# Mutating a minibinder against a TnsA endonuclease domain

The target is a TnsA endonuclease N-terminal domain-containing protein from Thalassospira.

Target sequence: MEHPVRRVVTRSKGRVVGYYYSSKARKLIPWESQLERDCYKLLDLLPNVDRFFAQPCIAITDDVSGQRKYYPDILVKMTEGLKVIEVKPLDELHKQENRLKFSRVKKWAYDRGYEFEVWTERHVRREPLKSNIEMLHSYRLVGAVQSKLDVLCRLFSQRRDISLGEVCDAIGCSGDLTSALPYVAEGMLIIDFDLPISLNSLAELNFEEFEL

Starting minibinder: RRRPRRLSAAERREILRDAKAALAEHRRRRDDPNDDQLDDLLEMALAILAAVRRNGASREDFEEAVELFQEVLREAGGATARRYYPTVDDLERF

This is the structural model for those sequences.
């Protein structure tokens, strides 16, 4: 029984560089650094991410200091719980202001059983993940063809760990990797993003997306 | 359950309003032409158009999203706009 924060208020405090439409945030997100944008792109592709909120305002009641407002960089609603993500370039991790913020947000998250992570260039720009994100990103809004979804549900009901090549064969697009990419980008097929995406990639069906 | 959450009408209108504001901000800075910023604007406009079409938008919302995309294409100019031509044809079929 999950309910999001009553109203998410974001704060712009620098020069907005660009805008990213996120299907999982269901809004246009202004970003000030490409690292932020890269994080949003990854979150939109991760099958276990249901929704996320960029720079939400949260109220933290701490010891005797009373209630304070904190703006974690990202709050993520995972299938299994909540995760707080702070986004920082590697060369800024040592700054005391950042360490103090991380300590406060980390304590707030752990007191509630939420995960806490710091994402840097190493998290989102390592290969092959970076190349996989770029390949998949343009397919995240293409949409699924219902008759092909029915075929995939039948295929995966018989076994698990089917290759993307076998997926393409089953939907009548043998050898055409791009025919499978919309289903991967929307989280209907789960693959390992730490391996280069190919016809040999092993996939699982995300059963929660196909229950009727 | 095969029913992912769709954008509400209010969410679509907010996204379109914010996208128009983003384009207006770019135009105020037009003496600093950055092809990377135009690519980001095109990607934004394409994503919005696809999202609006997928979510059962009103004809007015869809036409507004198409107009936004066409305006961004005009800002991008010749070679960049031609790169997106097949996508425009595909979207206009719907």

Nothing here was tested at the bench: every structure and every change in binding is a model's prediction.

## L7V+Q37R

Does the L7V+Q37R candidate show higher predicted affinity than the starting design? No, far lower.

The binder's Leu7 sits in the N-terminal loop and rests against the target's Arg26, while its Gln37, in helix 2, has no lasting contact. With both changed, the model cannot place the binder reliably. Valine may be too short to reach the arginine, or the new positive charge may be unwelcome near the target's Arg15. Either mutation could be responsible, and neither is kept.

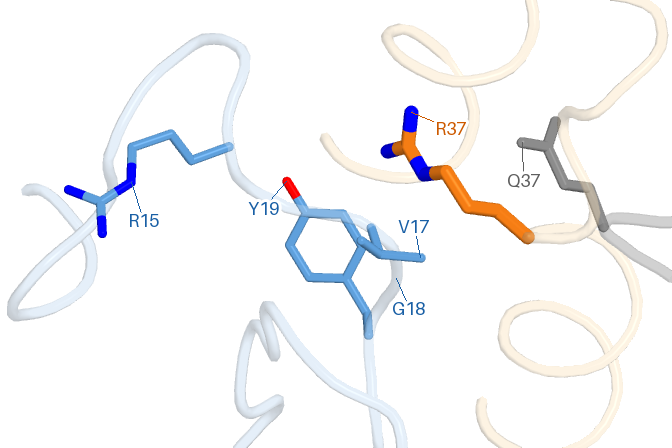
Q37R near the target's Arg15, Val17 and Tyr19, with the old side chain in gray, the new one in orange and target residues in blue. These views use one predicted model apiece and draw its polar contacts as dashes; the text follows the consensus of the predictions, so the two can differ.

## R1G

What happens to predicted affinity when R1G is introduced into the binder? It holds steady.

Arg1, at the tip of the N-terminal loop, only grazes the target's Glu208 and Glu209, and glycine just brushes Glu211 instead. Opposite charges can attract, but a loose terminal arginine seems to gain little from these acids. The starting design remains the best design so far.

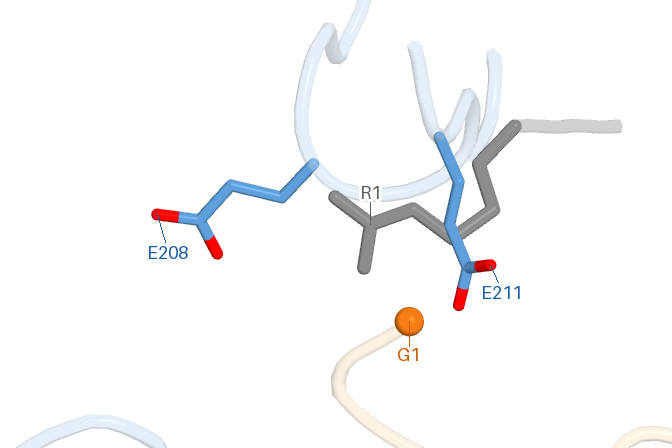
R1G beside the target's Glu208 and Glu211, with the old binder overlaid on the new pose.

## E11L+M44Y

How would binding shift if the binder took on E11L+M44Y? It is predicted to weaken sharply.

Glu11, in the binder's helix 1, lies at the edge of contact with the target's Arg26 and Arg51. Met44, in helix 2, nestles against the target's Tyr19 and Leu28. The candidate has no dependable docked structure and is dropped. Leucine removes a negative charge beside the arginines, and tyrosine puts a rigid ring where a flexible chain fitted. Both are plausible costs, and this pairing cannot separate them.

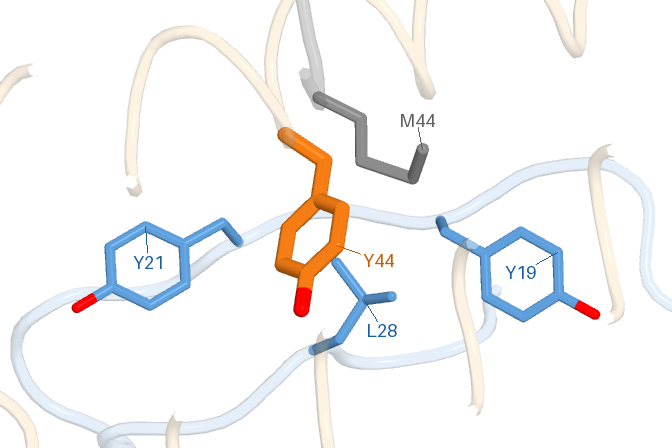
M44Y among the target's Tyr19, Tyr21 and Leu28, with the variant overlaid on the earlier design's pose.

## L7F+R29K

Is the L7F+R29K candidate expected to bind more tightly than the best design so far? No, much more weakly.

Leu7, which leans on the target's Arg26, becomes a bulky aromatic. The binder's Arg29, in the loop after helix 1, lies against the target's Arg15 despite their shared charge. Lysine keeps that charge but lacks the flat guanidinium group that lets arginines stack. Again the model finds no convincing placement, and the pair is discarded. Leu7 may need its particular shape, though neither replacement was tried alone.

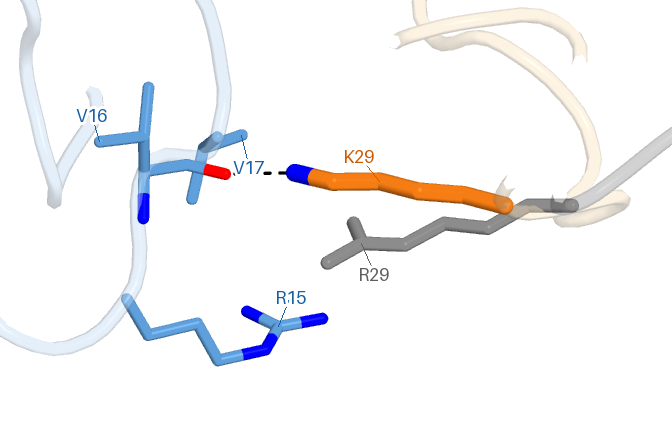
R29K near the target's Arg15, Val16 and Val17.

## D18V

What does D18V do to computed affinity for the target? Affinity falls steeply.

Asp18, in the binder's helix 1, sits against the target's Leu28. Valine might look like a better neighbor for leucine, yet this mutation alone leaves the binding mode uncertain. Its branching close to the backbone may suit the helix or the available space poorly, or the charge may matter in a way the contacts do not reveal. Asp18 stays.

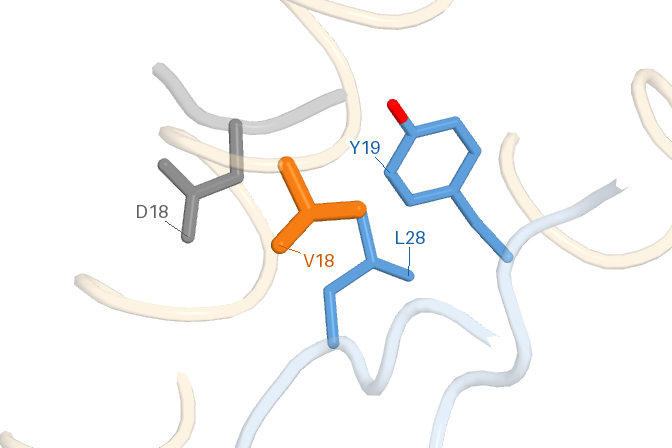
D18V beside the target's Tyr19 and Leu28, with the variant overlaid on the earlier design's pose.

## D36E

How would binding respond if the binder took on D36E? It would probably strengthen.

Asp36, in the binder's helix 2, makes no consistent contact with the target. Glutamate carries the same charge on a chain one methylene longer, and it forms a hydrogen bond with the target's Gln34. The extra reach is the likely explanation. This candidate becomes the best design so far.

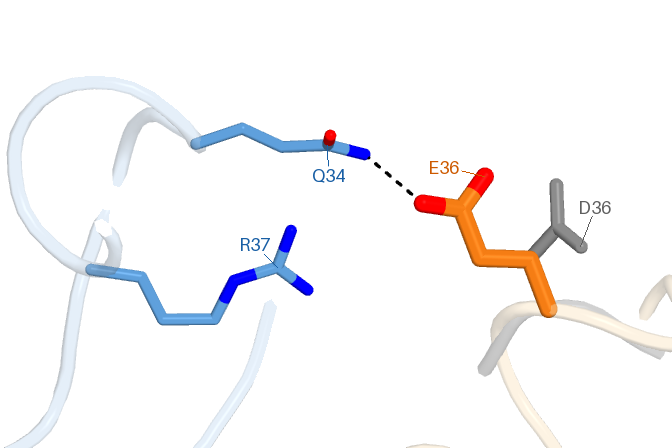
D36E near the target's Gln34 and Arg37.

## I48V+F94R

Does the I48V+F94R candidate show enhanced affinity over the best design so far? Yes, the model predicts that it does.

Position 48, in the binder's helix 2, only skims the target's Leu28, whether it is isoleucine or valine. Position 94, the binder's C-terminus, stays clear of the target as either phenylalanine or arginine. The contacts therefore do not explain the gain, and neither mutation can take the credit alone. Both are carried forward alongside D36E.

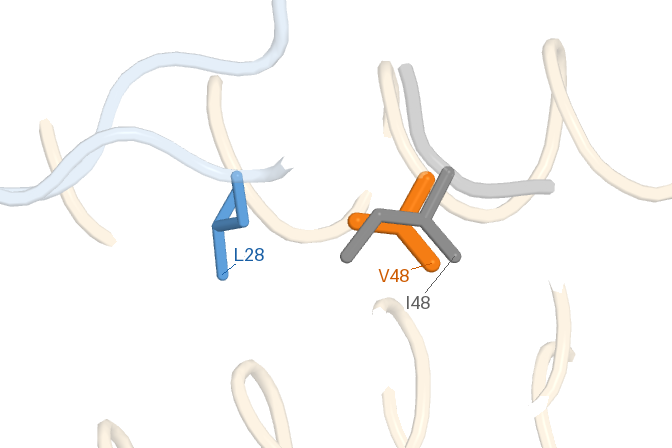
I48V next to the target's Leu28.

## R54K

What happens to modelled affinity when R54K is introduced? It stays about the same.

The binder's Arg54, in helix 2, lies against the target's Leu141, forms a salt bridge with Glu186 and donates a hydrogen bond to the backbone of Arg140. Lysine loses the hydrogen bond but keeps the rest, while the binder's Arg2 picks up a salt bridge with the target's Glu209. A long, positively charged side chain appears to be the main requirement here. With nothing gained, Arg54 is retained.

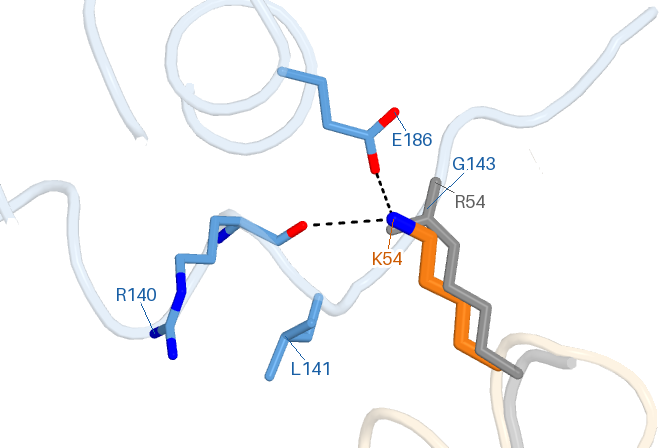
R54K among the target's Arg140, Leu141, Gly143 and Glu186.

## A22S

How would binding change if the binder took on A22S? It would likely weaken.

Ala22, in the binder's helix 1, sits against the target's Tyr19. Serine keeps that contact, and the binder's Val48 settles more closely against the target's Leu28. However, serine adds a polar hydroxyl where a plain methyl group met the tyrosine, and it favors helices less than alanine does. A snug, nonpolar fit may be what this site prefers, so alanine remains.

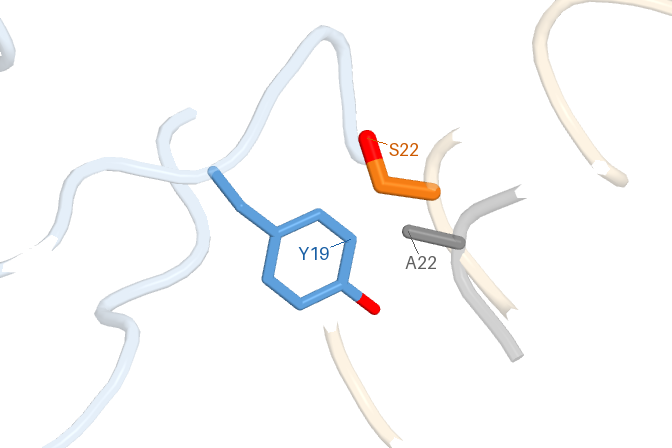
A22S beside the target's Tyr19.

## E36D+V48I

Is the E36D+V48I candidate predicted to bind better than the best design so far? No, its affinity is diminished.

These mutations restore the starting residues at both helix 2 positions while leaving Arg94 in place. The shorter Asp36 loses the hydrogen bond to the target's Gln34, and Ile48 grazes the target's Leu28 much as valine did. The lost bond fits the earlier result for D36E alone, although a contribution from position 48 cannot be excluded. Glu36 and Val48 both stay.

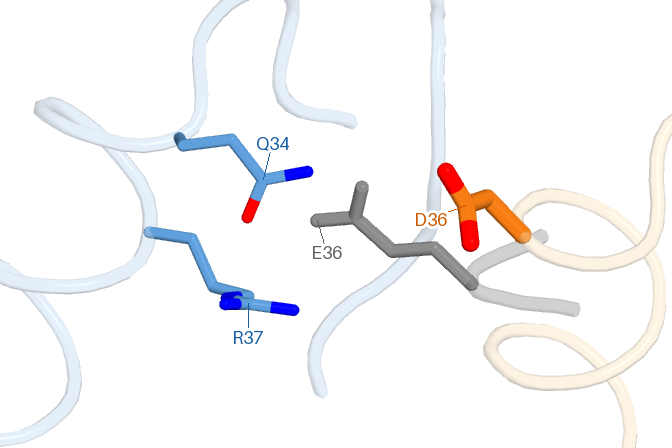
E36D near the target's Gln34 and Arg37.

## A51V

What becomes of predicted affinity when A51V is introduced? It hardly moves.

The binder's Ala51, in helix 2, rests on the target's Tyr21. Valine keeps this contact and also reaches the target's Leu141. Elsewhere, the binder's Asp40 trades its salt bridge with the target's Arg37 for a hydrogen bond to the backbone of the target's Tyr19. There seems to be room for a slightly larger hydrophobic group, but the changes bring no net benefit and the mutation is not adopted.

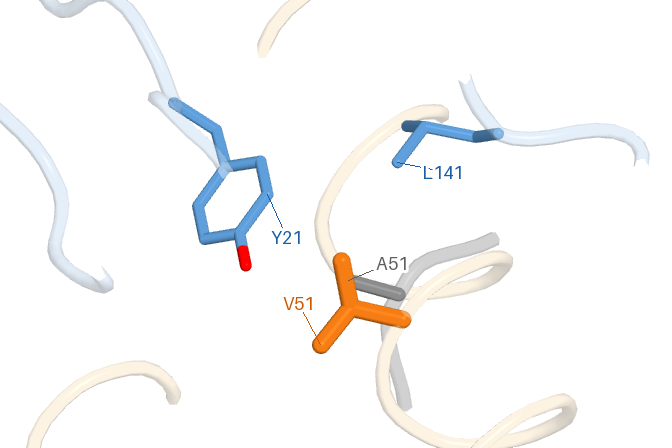
A51V by the target's Tyr21 and Leu141.

## A22M

How would binding shift with A22M in the binder? The model expects it to weaken.

Methionine still meets the target's Tyr19, but the binder moves to a different pose. Its Arg5 gains a salt bridge with the target's Glu209 and its Val48 closes in on the target's Leu28, yet these additions do not compensate. Since both polar serine and nonpolar methionine fare worse than alanine, polarity cannot be the whole story, and space against the tyrosine is probably limited. Ala22 is kept.

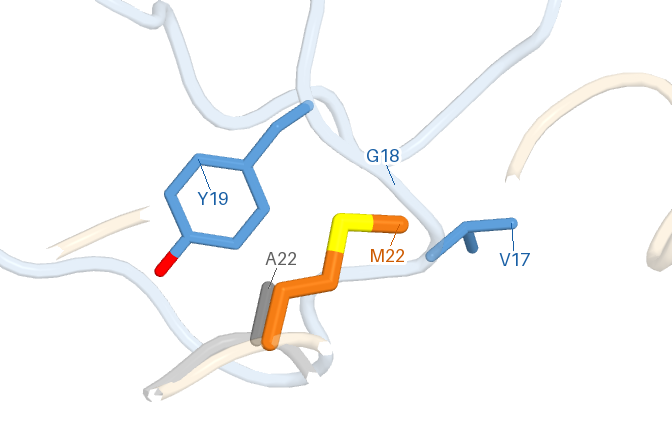
A22M near the target's Val17, Gly18 and Tyr19.

## D61E

Does the D61E candidate have higher computed affinity than the best design so far? Yes, it is enhanced.

Position 61 lies in the binder's helix 3, and neither aspartate nor glutamate engages the target, so the contacts offer no explanation. Glutamate generally suits helices better than aspartate and may steady the binder's own fold, but that is an inference. D61E joins D36E, I48V and F94R in the best design so far.

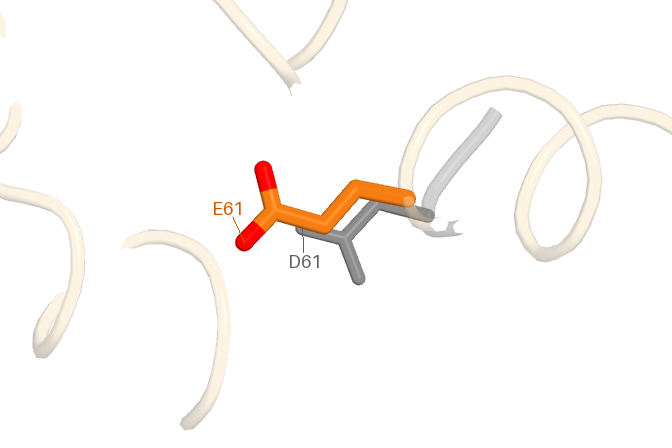
D61E, with no target residue close enough to be drawn.

## R1G revisited

What happens to predicted affinity when R1G is introduced into this updated binder? It is essentially unchanged.

Here Arg1 makes only glancing contact with the target's Glu208. Glycine loses even that, and the pose shifts without an apparent cost. As before, the first side chain seems to contribute little. The best design so far keeps its arginine.

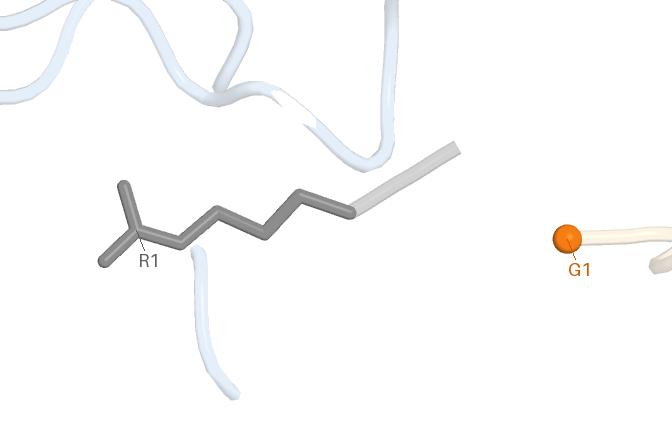
R1G with the old binder overlaid on the new pose and no target residue close enough to be drawn.

## R1N+A22N

How would binding shift if the binder took on R1N+A22N? It would likely weaken.

The binder's Asn1 lies against the target's Thr79 instead of brushing Glu208, and its Asn22 stays in contact with the target's Tyr19. The pose moves, taking the binder's Asp18 off the target's Leu28 and bringing the binder's Arg3 near the like-charged Lys24 of the target. The binder's Val48 now presses on Leu28, and its Arg54 hydrogen-bonds to the backbone of the target's Arg140.

A22N is the likelier culprit, since asparagine, like serine and methionine, is larger than alanine, and position 1 tolerated glycine. This candidate does not isolate it, however, and neither mutation is kept.

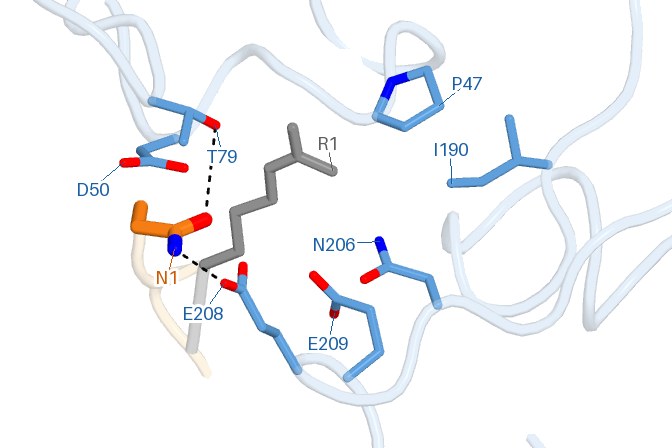
R1N near the target's Thr79, Asn206, Glu208 and Glu209.

## The resulting design

The best design overall carries D36E+I48V+D61E+F94R. It is predicted to bind far better than the starting design, and the model is confident in its interface.

Final sequence: RRRPRRLSAAERREILRDAKAALAEHRRRRDDPNDEQLDDLLEMALAVLAAVRRNGASREEFEEAVELFQEVLREAGGATARRYYPTVDDLERR

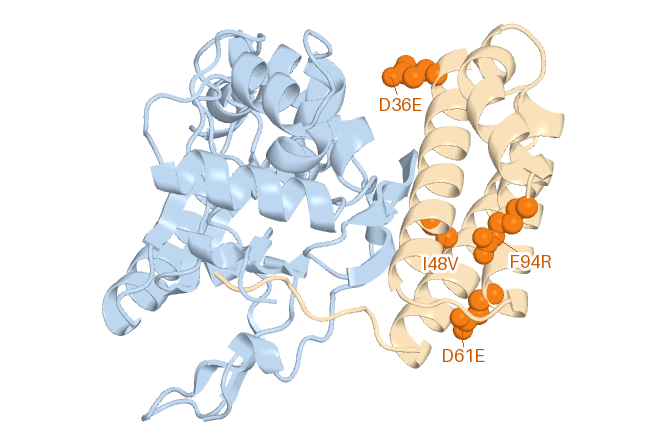
The whole final complex, with the target in pale blue, the binder in pale orange and the side chains that differ from the start as orange spheres.

## What this target wants from a binder

The predictions favor a close, largely nonpolar fit against the target's Tyr19, Tyr21, Leu28 and Leu141. From helix 1, the binder's Ile15 meets Tyr21 and Lys27, Asp18 meets Leu28, and Ala22 meets Tyr19. From helix 2, Met44 spans Tyr19 and Leu28, Ala47 and Ala51 rest on Tyr21, and Ala50 touches Leu141. Position 22 does best as alanine, while position 51 also accepts valine.

Around this patch, the model favors polar side chains long enough to reach their partners. The clearest case is glutamate at binder position 36, which hydrogen-bonds to the target's Gln34. Position 54 suits arginine or lysine, opposite the target's Glu186. In the final structure, the binder's Glu43 also bonds to the target's His137, and its Arg29 to the backbone of the target's Val16. The target's Arg26 is held by a salt bridge from the binder's Glu11, contact with Leu7 and hydrogen bonds from the backbone of Arg5 and Arg6.

The predictions argue against enlarging Ala22, shortening Glu36 or putting valine at position 18. They also warn against L7V+Q37R, E11L+M44Y and L7F+R29K, though only as pairs. Arg1 appears dispensable. Glu61, and Val48 together with Arg94, are favored despite making little or no contact with the target.